# Nanobody mutations against a Flavobacterium DUF2147 domain-containing protein

Target sequence: MNAKKIIISLGAVALMSFQTAAYDPNTLIGNWKGEGEPGISVEFYLAADGAYYGKLNDKTDKNYGKIVFKKIIYNPKEKNFSGTLIPADKDITLSVTVSFENNSRIKVIAKKFLITRVVYFSKTK

Starting nanobody, numbered sequentially along the chain: QVQLVESGGGLVQAGGSLRLSCAASGFTISNLLPAWYRQAPGKEREWVAAISSDGRSTRYADSVKGRFTISRDNAKNTVYLQMNSLKPEDTAVYYCNVIDDSNIFALEDYWGQGTQVTVSA

The predicted pose of the binder on its target:
């Protein structure tokens, strides 16, 4: 069966535009708290190489200060970020995408082989 | 108290078959990610096979695809590796690995002690 192109009404086009709204990639810079138990605290920063990095930022965490998000690069066409996640004290590398849900909430998708995890973070400052 | 124990290794002639088992104790594997790795003498440990937490997806290294099958039995808390059409280059210590990916920022993984597989010409 051939796929039929759906002609989207004006209202439907407006909804698709909301779903693809652009955010300033520098909105990622700052402190974020995971929306789960236990909530993970991460600080993202922009490095001199033009990529974003995220370090664990809870002083009560045994892994405080370790950089776990590496080489996070904004993709303007996809309107998201991609890079790597290296869990603390492991030699395992996951691919990661980060996207804004809004200016104070991000969705993080981490993948390796058959691992797929979705984690949401809320901006704290 | 967490342990992975491999068994089923041994000496086998080329073209033969072996079934490895990895029994978990002290934790339940039913939502976790088992994998098999191997290490030949003088070589780095290499990934062999992995199975998804729900058991519906499998992945294999190219060198073993079509000959090896990973499976899991959650009721027995056990992972298997069926190895068919064995070749001398399959000679290695085989390791069971289970990843607890509930916190991807500080993964926990577990390793067995390994079981020797030797394939003679």
């Amino acid at each position: 069966m051939n796929a039929k192109k759906i002609i989207i009404s004006l209202g439907a086009v407006a909804l698709m535009s909301f779903q693809t709204a652009a955010y300033d990639p520098n909105t990622l810079i700052g402190n974020w708290k995971g929306e789960g138990e236990p909530g993970i605290s991460v600080e993202f920063y922009l490095a001199a190489d033009g990529a974003y990095y995220g370090k664990l930022n809870d002083k009560t965490d045994k892994n405080y200060g370790k950089i776990v998000f590496k080489k996070i690069i904004y993709n303007p066409k996809e309107k998201n970020f991609s890079g790597t996640l290296i869990p603390a004290d492991k030699d395992i590398t996951l691919s990661v995408t980060v996207s804004f849900e809004n200016n104070s909430r991000i969705k993080v998708i981490a993948k390796k082989f058959l691992i797929t995890r979705v984690v949401y973070f809320s901006k704290t400052k | 108290q967490v342990q992975l124990v491999e068994s089923g290794g041994g000496l086998v002639q080329a073209g033969g078959s072996l079934r490895l088992s990895c029994a978990a104790s002290g934790f339940t594997i039913s939502n976790l990610l088992p994998a098999w790795y191997r290490q030949a003498p003088g070589k780095e440990r290499e990934w062999v096979a992995a199975i998804s937490s729900d058991g519906r997806s499998t992945r294999y290294a190219d060198s073993v695809k079509g000959r090896f099958t990973i499976s899991r039995d959650n009721a027995k808390n056990t992972v298997y590796l069926q190895m068919n059409s064995l070749k001398p280059e399959d000679t290695a210590v085989y390791y069971c690995n289970v990843i607890d990916d509930s916190n991807i920022f500080a993964l926990e993984d577990y390793w067995g002690q390994g079981t020797q597989v030797t394939v003679s010409a």

All structures and binding changes described here are computational predictions, not experimental observations.

## CDR2 and the target's Leu114 loop

The binder's Ser52, in CDR2, only grazes target Leu114. What does Ser52→Trp do?

The modelled interface improves, and this design becomes the parent, the best so far and the basis for further mutation. Trp52 packs against Leu114 and hydrogen-bonds to its backbone. The binder's Trp47 and Ala50 also gain contact with Leu114, while Arg59 loses it. Tryptophan probably suits this loop because it offers both a broad nonpolar face and an NH donor.

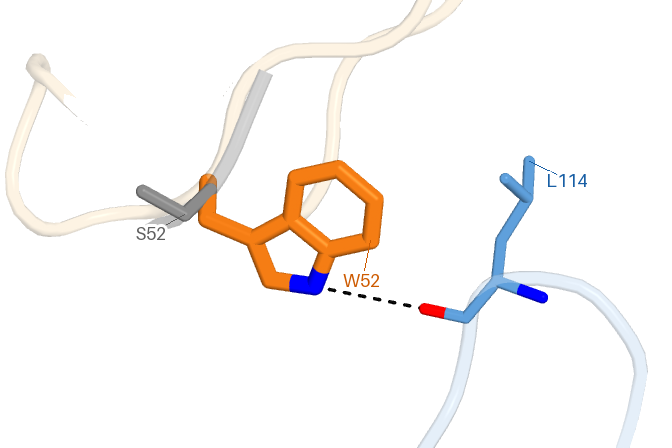
Ser52→Trp beside target Leu114, with the old binder overlaid on the new pose, the old side chain gray, the new one orange and the target blue. Dashes in these pictures mark polar contacts in a single prediction; the discussion ignores those that don't recur across predictions.

## CDR3 and its neighbours in CDR1 and CDR2

In CDR3, Ile104 rests on target Leu85 and Arg117, while Ala106 just brushes Pro87. How does Ile104→Val + Ala106→Tyr fare?

The pair improves the modelled interface and is carried forward. Val104 keeps only the Arg117 contact, but Tyr106 packs on target Ile40 and Ala88 and hydrogen-bonds to Asp61 and Asn63. A ring tipped with a hydroxyl seems suited to this mixed surface, although neither mutation is tested alone.

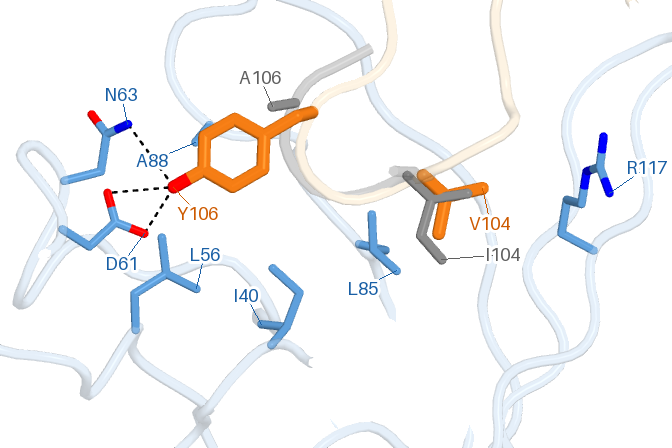
Ile104→Val + Ala106→Tyr among target Ile40, Asp61, Asn63, Leu85, Ala88 and Arg117.

The binder's Glu108 forms a salt bridge with target Lys90. What follows from Glu108→Thr?

The modelled interface is essentially unchanged, so the parent stays. Thr108 has no stable partner, while the binder's Val104, Tyr106 and Leu107 pick up contacts with Leu85, Asp89 and Ile115, respectively. The bridge may be worth little, or these gains may offset its loss.

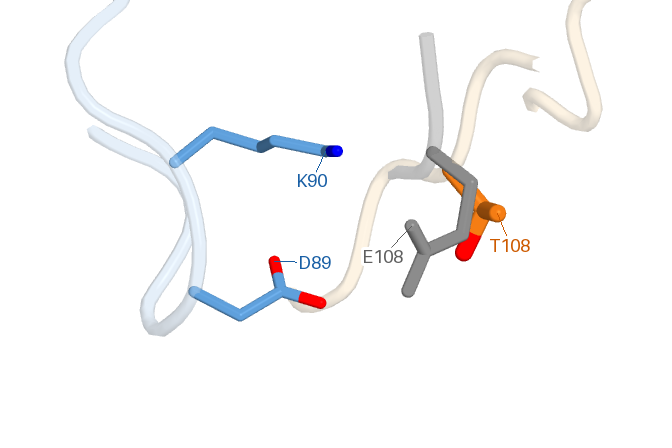
Glu108→Thr near target Asp89 and Lys90.

The binder's Leu33, in CDR1, contacts target Leu114, and Asn103 skims Ile40. Phe105 nestles among Ile40, Val68, Phe69, Leu85 and Phe121, beside Tyr106 with its bonds to Asp61 and Asn63. What is the effect of Leu33→Trp + Asn103→Tyr + Phe105→Val + Tyr106→Leu?

The modelled interface deteriorates sharply, and the set is discarded. No reliable pose emerges. Shrinking Phe105 and removing the Tyr106 hydroxyl are plausible causes, but these simultaneous mutations cannot be disentangled.

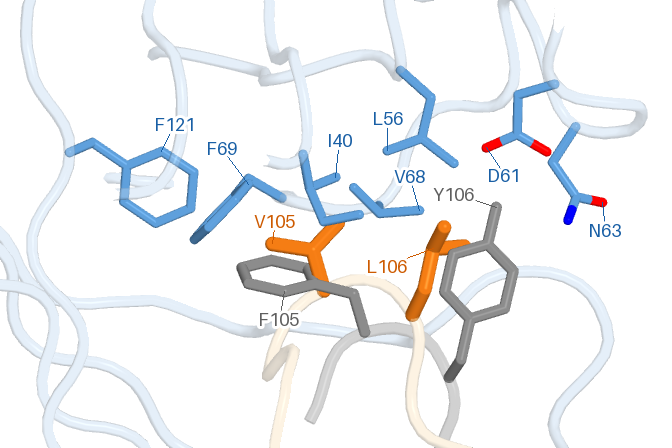
Phe105→Val + Tyr106→Leu with target Ile40, Asp61, Asn63, Val68, Phe69 and Phe121.

The binder's Leu33 lies against target Leu114, and its Leu107 against Pro87 and Leu94. How does the complex respond to Leu33→Ile + Leu107→Val?

A large deterioration in the modelled interface leaves the parent in place. The binder cannot be positioned with confidence. Both replacements are hydrophobic, so shape may be the issue: isoleucine branches closer to the backbone at 33, and valine shortens the reach at 107.

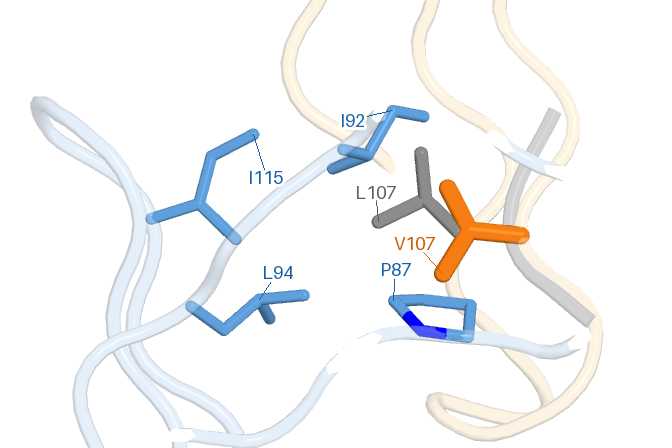
Leu107→Val near target Pro87, Ile92, Leu94 and Ile115.

The binder's Phe105 occupies the pocket of target Ile40, Val68, Phe69, Leu85 and Phe121, with a backbone hydrogen bond to Ala88. What happens with Phe105→Leu alone?

Here the modelled interface deteriorates greatly, and the mutation is dropped. Leu105 keeps the same neighbours and the backbone bond, so the contacts do not explain the result. Perhaps a flat aromatic ring fills the pocket more snugly.

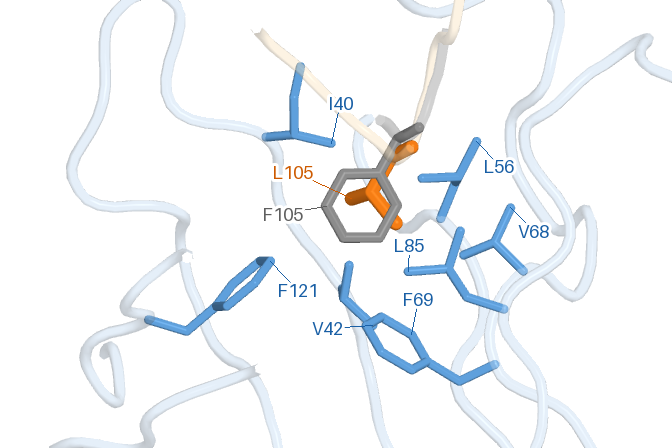
Phe105→Leu among target Ile40, Val68, Phe69, Leu85 and Phe121.

The parent's Trp52 covers target Leu114, Asn103 lightly meets Ile40, Val104 touches Arg117, and Tyr106 bonds to Asp61 and Asn63. Where does Trp52→Ser + Asn103→Asp + Val104→Ile + Tyr106→Ala lead?

It leads to a steep deterioration of the modelled interface and is not kept. No dependable pose is found. This is the starting nanobody with Asp103 added, so the earlier gains are undone. The new negative charge may also hurt, since the starting design does yield a pose.

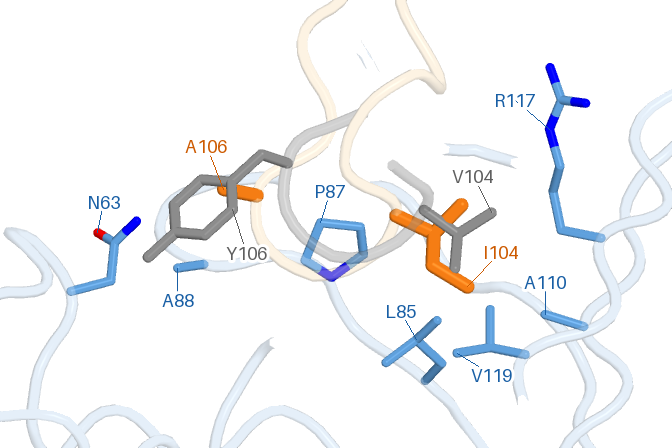
Val104→Ile + Tyr106→Ala near target Asn63, Leu85, Pro87, Ala88 and Arg117.

The binder's Asp101 touches target Ile115 and engages Arg117 through a salt bridge and a backbone hydrogen bond. Leu107 sits on Pro87 and Leu94. What comes of Asp101→Leu + Leu107→Ile?

The parent is retained, as the modelled interface deteriorates severely. The binding geometry becomes uncertain. Leucine cannot pair with the charge of Arg117, making position 101 the likelier cause, though this trial does not isolate it.

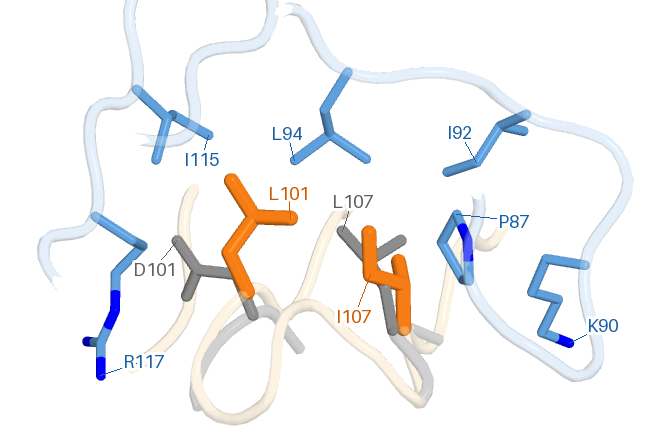
Asp101→Leu + Leu107→Ile near target Pro87, Leu94, Ile115 and Arg117.

With the binder's Phe105 seated among target Ile40, Val68, Phe69, Leu85 and Phe121, what does Phe105→Met bring?

The modelled interface deteriorates heavily, so phenylalanine stays. No convincing pose remains. Methionine is hydrophobic but flexible, and its result, like leucine's, suggests that the pocket prefers a rigid ring.

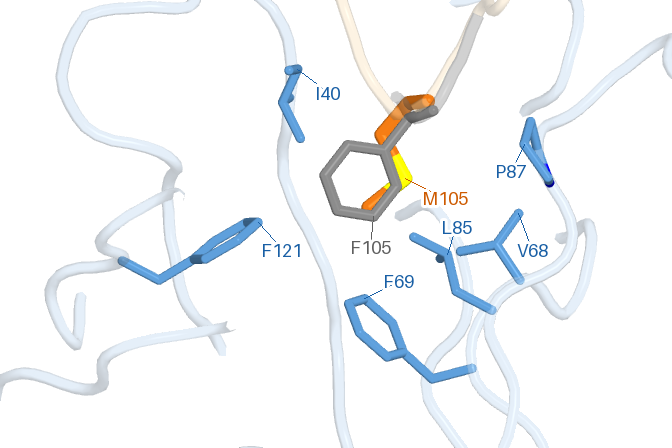
Phe105→Met with target Ile40, Val68, Phe69, Leu85, Pro87 and Phe121.

In CDR1, Leu32 and Pro34 make no lasting target contact. In CDR3, Leu107 meets target Pro87 and Leu94, and Glu108 pairs with Lys90. How does Leu32→Lys + Pro34→Thr + Leu107→Ile + Glu108→Thr compare with the parent?

The modelled interface improves, and all four mutations enter the new parent. Lys32 and Thr34 stay clear of the target, Ile107 keeps leucine's partners, and Thr108 only grazes Lys90. These contacts offer no clear explanation, though a change in CDR1 conformation is possible. Since Ile107 is tolerated here, Asp101→Leu looks more responsible for that earlier pair's decline.

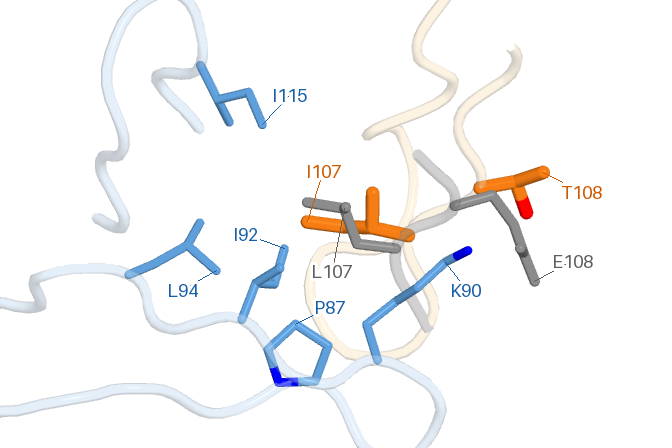
Leu107→Ile + Glu108→Thr beside target Pro87, Lys90, Ile92 and Leu94.

## The CDR3 flank by the target's Lys90

The binder's Asp109 now makes only glancing contact with target Lys90. What is the result of Asp109→Phe?

An improvement in the modelled interface makes this the parent. Phe109 packs on Lys90 and Ile92, and the binder's Ile107 gains a backbone hydrogen bond to Lys90. Lysine has a long hydrocarbon stem, which, together with Ile92, probably gives the ring a nonpolar shelf.

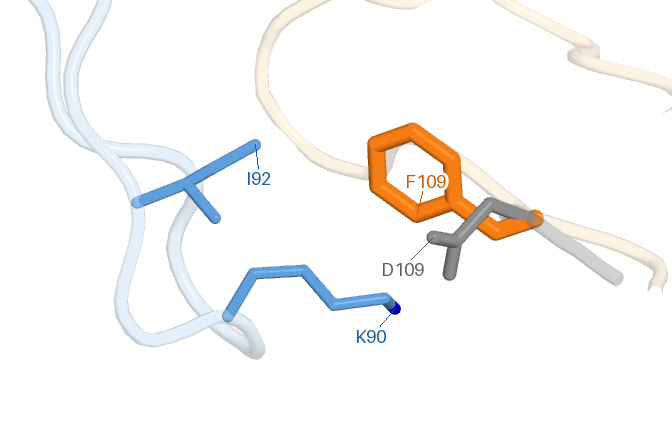
Asp109→Phe beside target Lys90 and Ile92.

## CDR1 and the middle of CDR3

The binder's Leu33 still rests against target Leu114. What does Leu33→Tyr do on its own?

The modelled interface deteriorates drastically, and leucine is retained. The binder has no trustworthy placement. Tyrosine may crowd the space around Leu114. Together with the trials containing tryptophan and isoleucine here, this suggests a site particular about both size and shape.

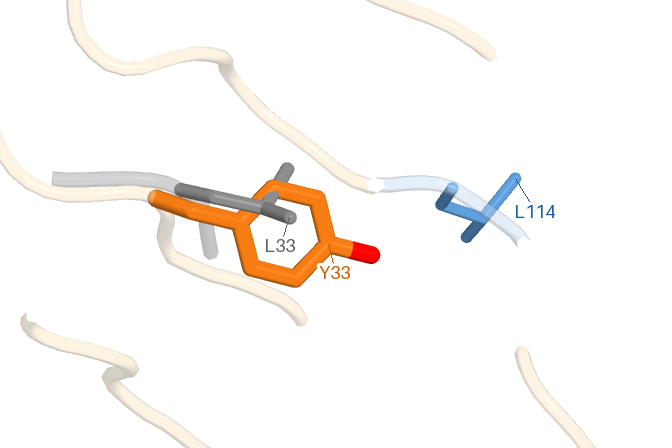
Leu33→Tyr next to target Leu114.

In the current parent, Phe105 still contacts target Ile40, Val68, Phe69, Leu85 and Phe121. How does Phe105→Leu fare in this background?

Again the modelled interface deteriorates greatly, and the parent stands. Leu105 keeps the backbone bond to Ala88 but loses both aromatic partners, Phe69 and Phe121, which supports the idea that it underfills the pocket.

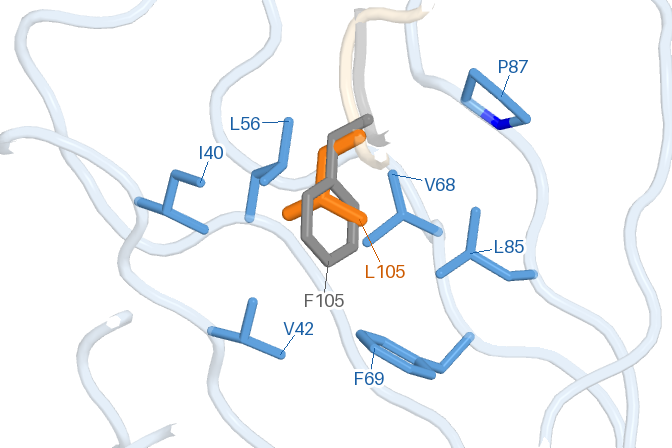
Phe105→Leu among target Ile40, Val68, Phe69, Leu85 and Pro87.

The binder's Ala35 brushes target Leu114, Ile99 touches Ile115, and Phe109 covers Lys90 and Ile92. Tyr106 packs on Ile40, Ala88 and Asp89 and bonds to Asp61 and Asn63. What follows from Ala35→Gly + Ile99→Leu + Tyr106→Phe + Phe109→Gln?

The set is rejected after a large deterioration of the modelled interface. Leu99 preserves the Ile115 contact, but Gly35 and Gln109 have no steady partners, and Phe106, lacking a hydroxyl, keeps only Ile40. The lost hydrogen bonds and lost packing could each contribute.

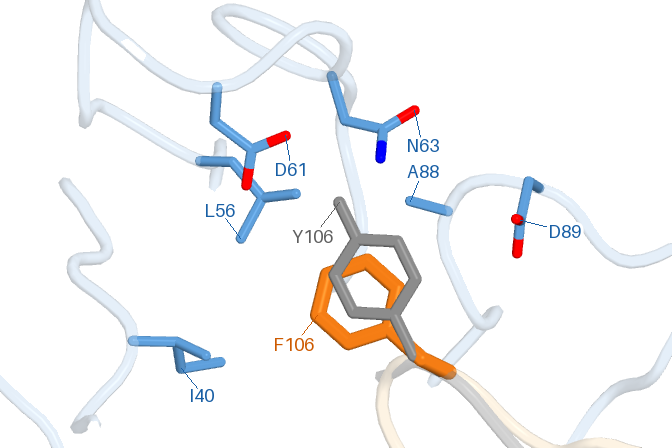
Tyr106→Phe near target Ile40, Asp61, Asn63, Ala88 and Asp89.

The binder's Phe105 fills the hydrophobic pocket, while Tyr106 reaches target Asp61 and Asn63. What is the effect of Phe105→Leu + Tyr106→Ser?

The modelled interface deteriorates substantially, leaving the parent unchanged. Leu105 now packs only on Ile40 and Leu85, and Ser106 merely skims Pro87 and Lys90. Serine's hydroxyl appears too close to the backbone to reach tyrosine's partners, but Phe105→Leu is already damaging alone, so serine's share is unknown.

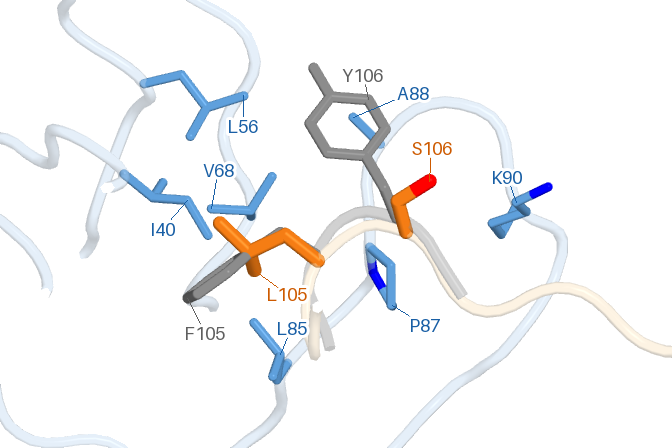
Phe105→Leu + Tyr106→Ser with target Ile40, Val68, Leu85, Pro87, Ala88 and Lys90.

## The whole interface

The best design is the parent produced by Asp109→Phe. It carries Leu32→Lys + Pro34→Thr + Ser52→Trp + Ile104→Val + Ala106→Tyr + Leu107→Ile + Glu108→Thr + Asp109→Phe. Its modelled interface is greatly improved over the start, and is predicted with moderate confidence.

Final sequence: QVQLVESGGGLVQAGGSLRLSCAASGFTISNKLTAWYRQAPGKEREWVAAIWSDGRSTRYADSVKGRFTISRDNAKNTVYLQMNSLKPEDTAVYYCNVIDDSNVFYITFYWGQGTQVTVSA

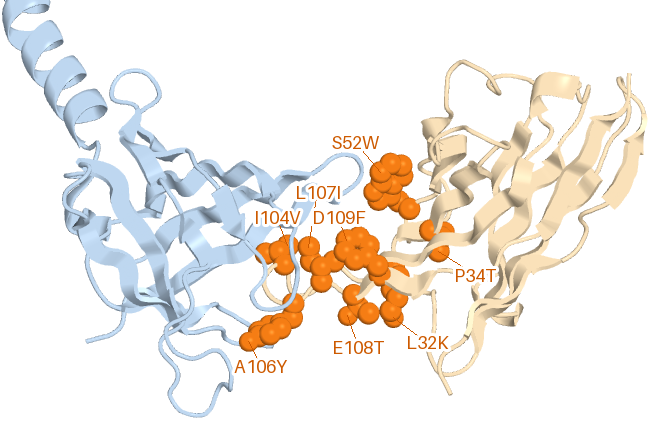
The final complex, with the target pale blue, the binder pale orange and side chains that differ from the start shown as orange spheres.

The predictions favor a binder anchored by phenylalanine at 105, in the target's pocket of Ile40, Val68, Phe69, Leu85 and Phe121. Around the target's Leu114, they favor tryptophan at 52 and leucine at 33, and on Lys90 and Ile92, phenylalanine at 109. Evidence from combined mutations also supports tyrosine at 106 to reach Asp61 and Asn63, aspartate at 101 to pair with Arg117, and leucine or isoleucine at 107 against Pro87 and Leu94. The salt bridge from position 108 appears dispensable.

The predictions argue most clearly against non-aromatic replacements at 105 and tyrosine at 33, and more tentatively against removing the hydroxyl-bearing ring at 106 or the charge at 101.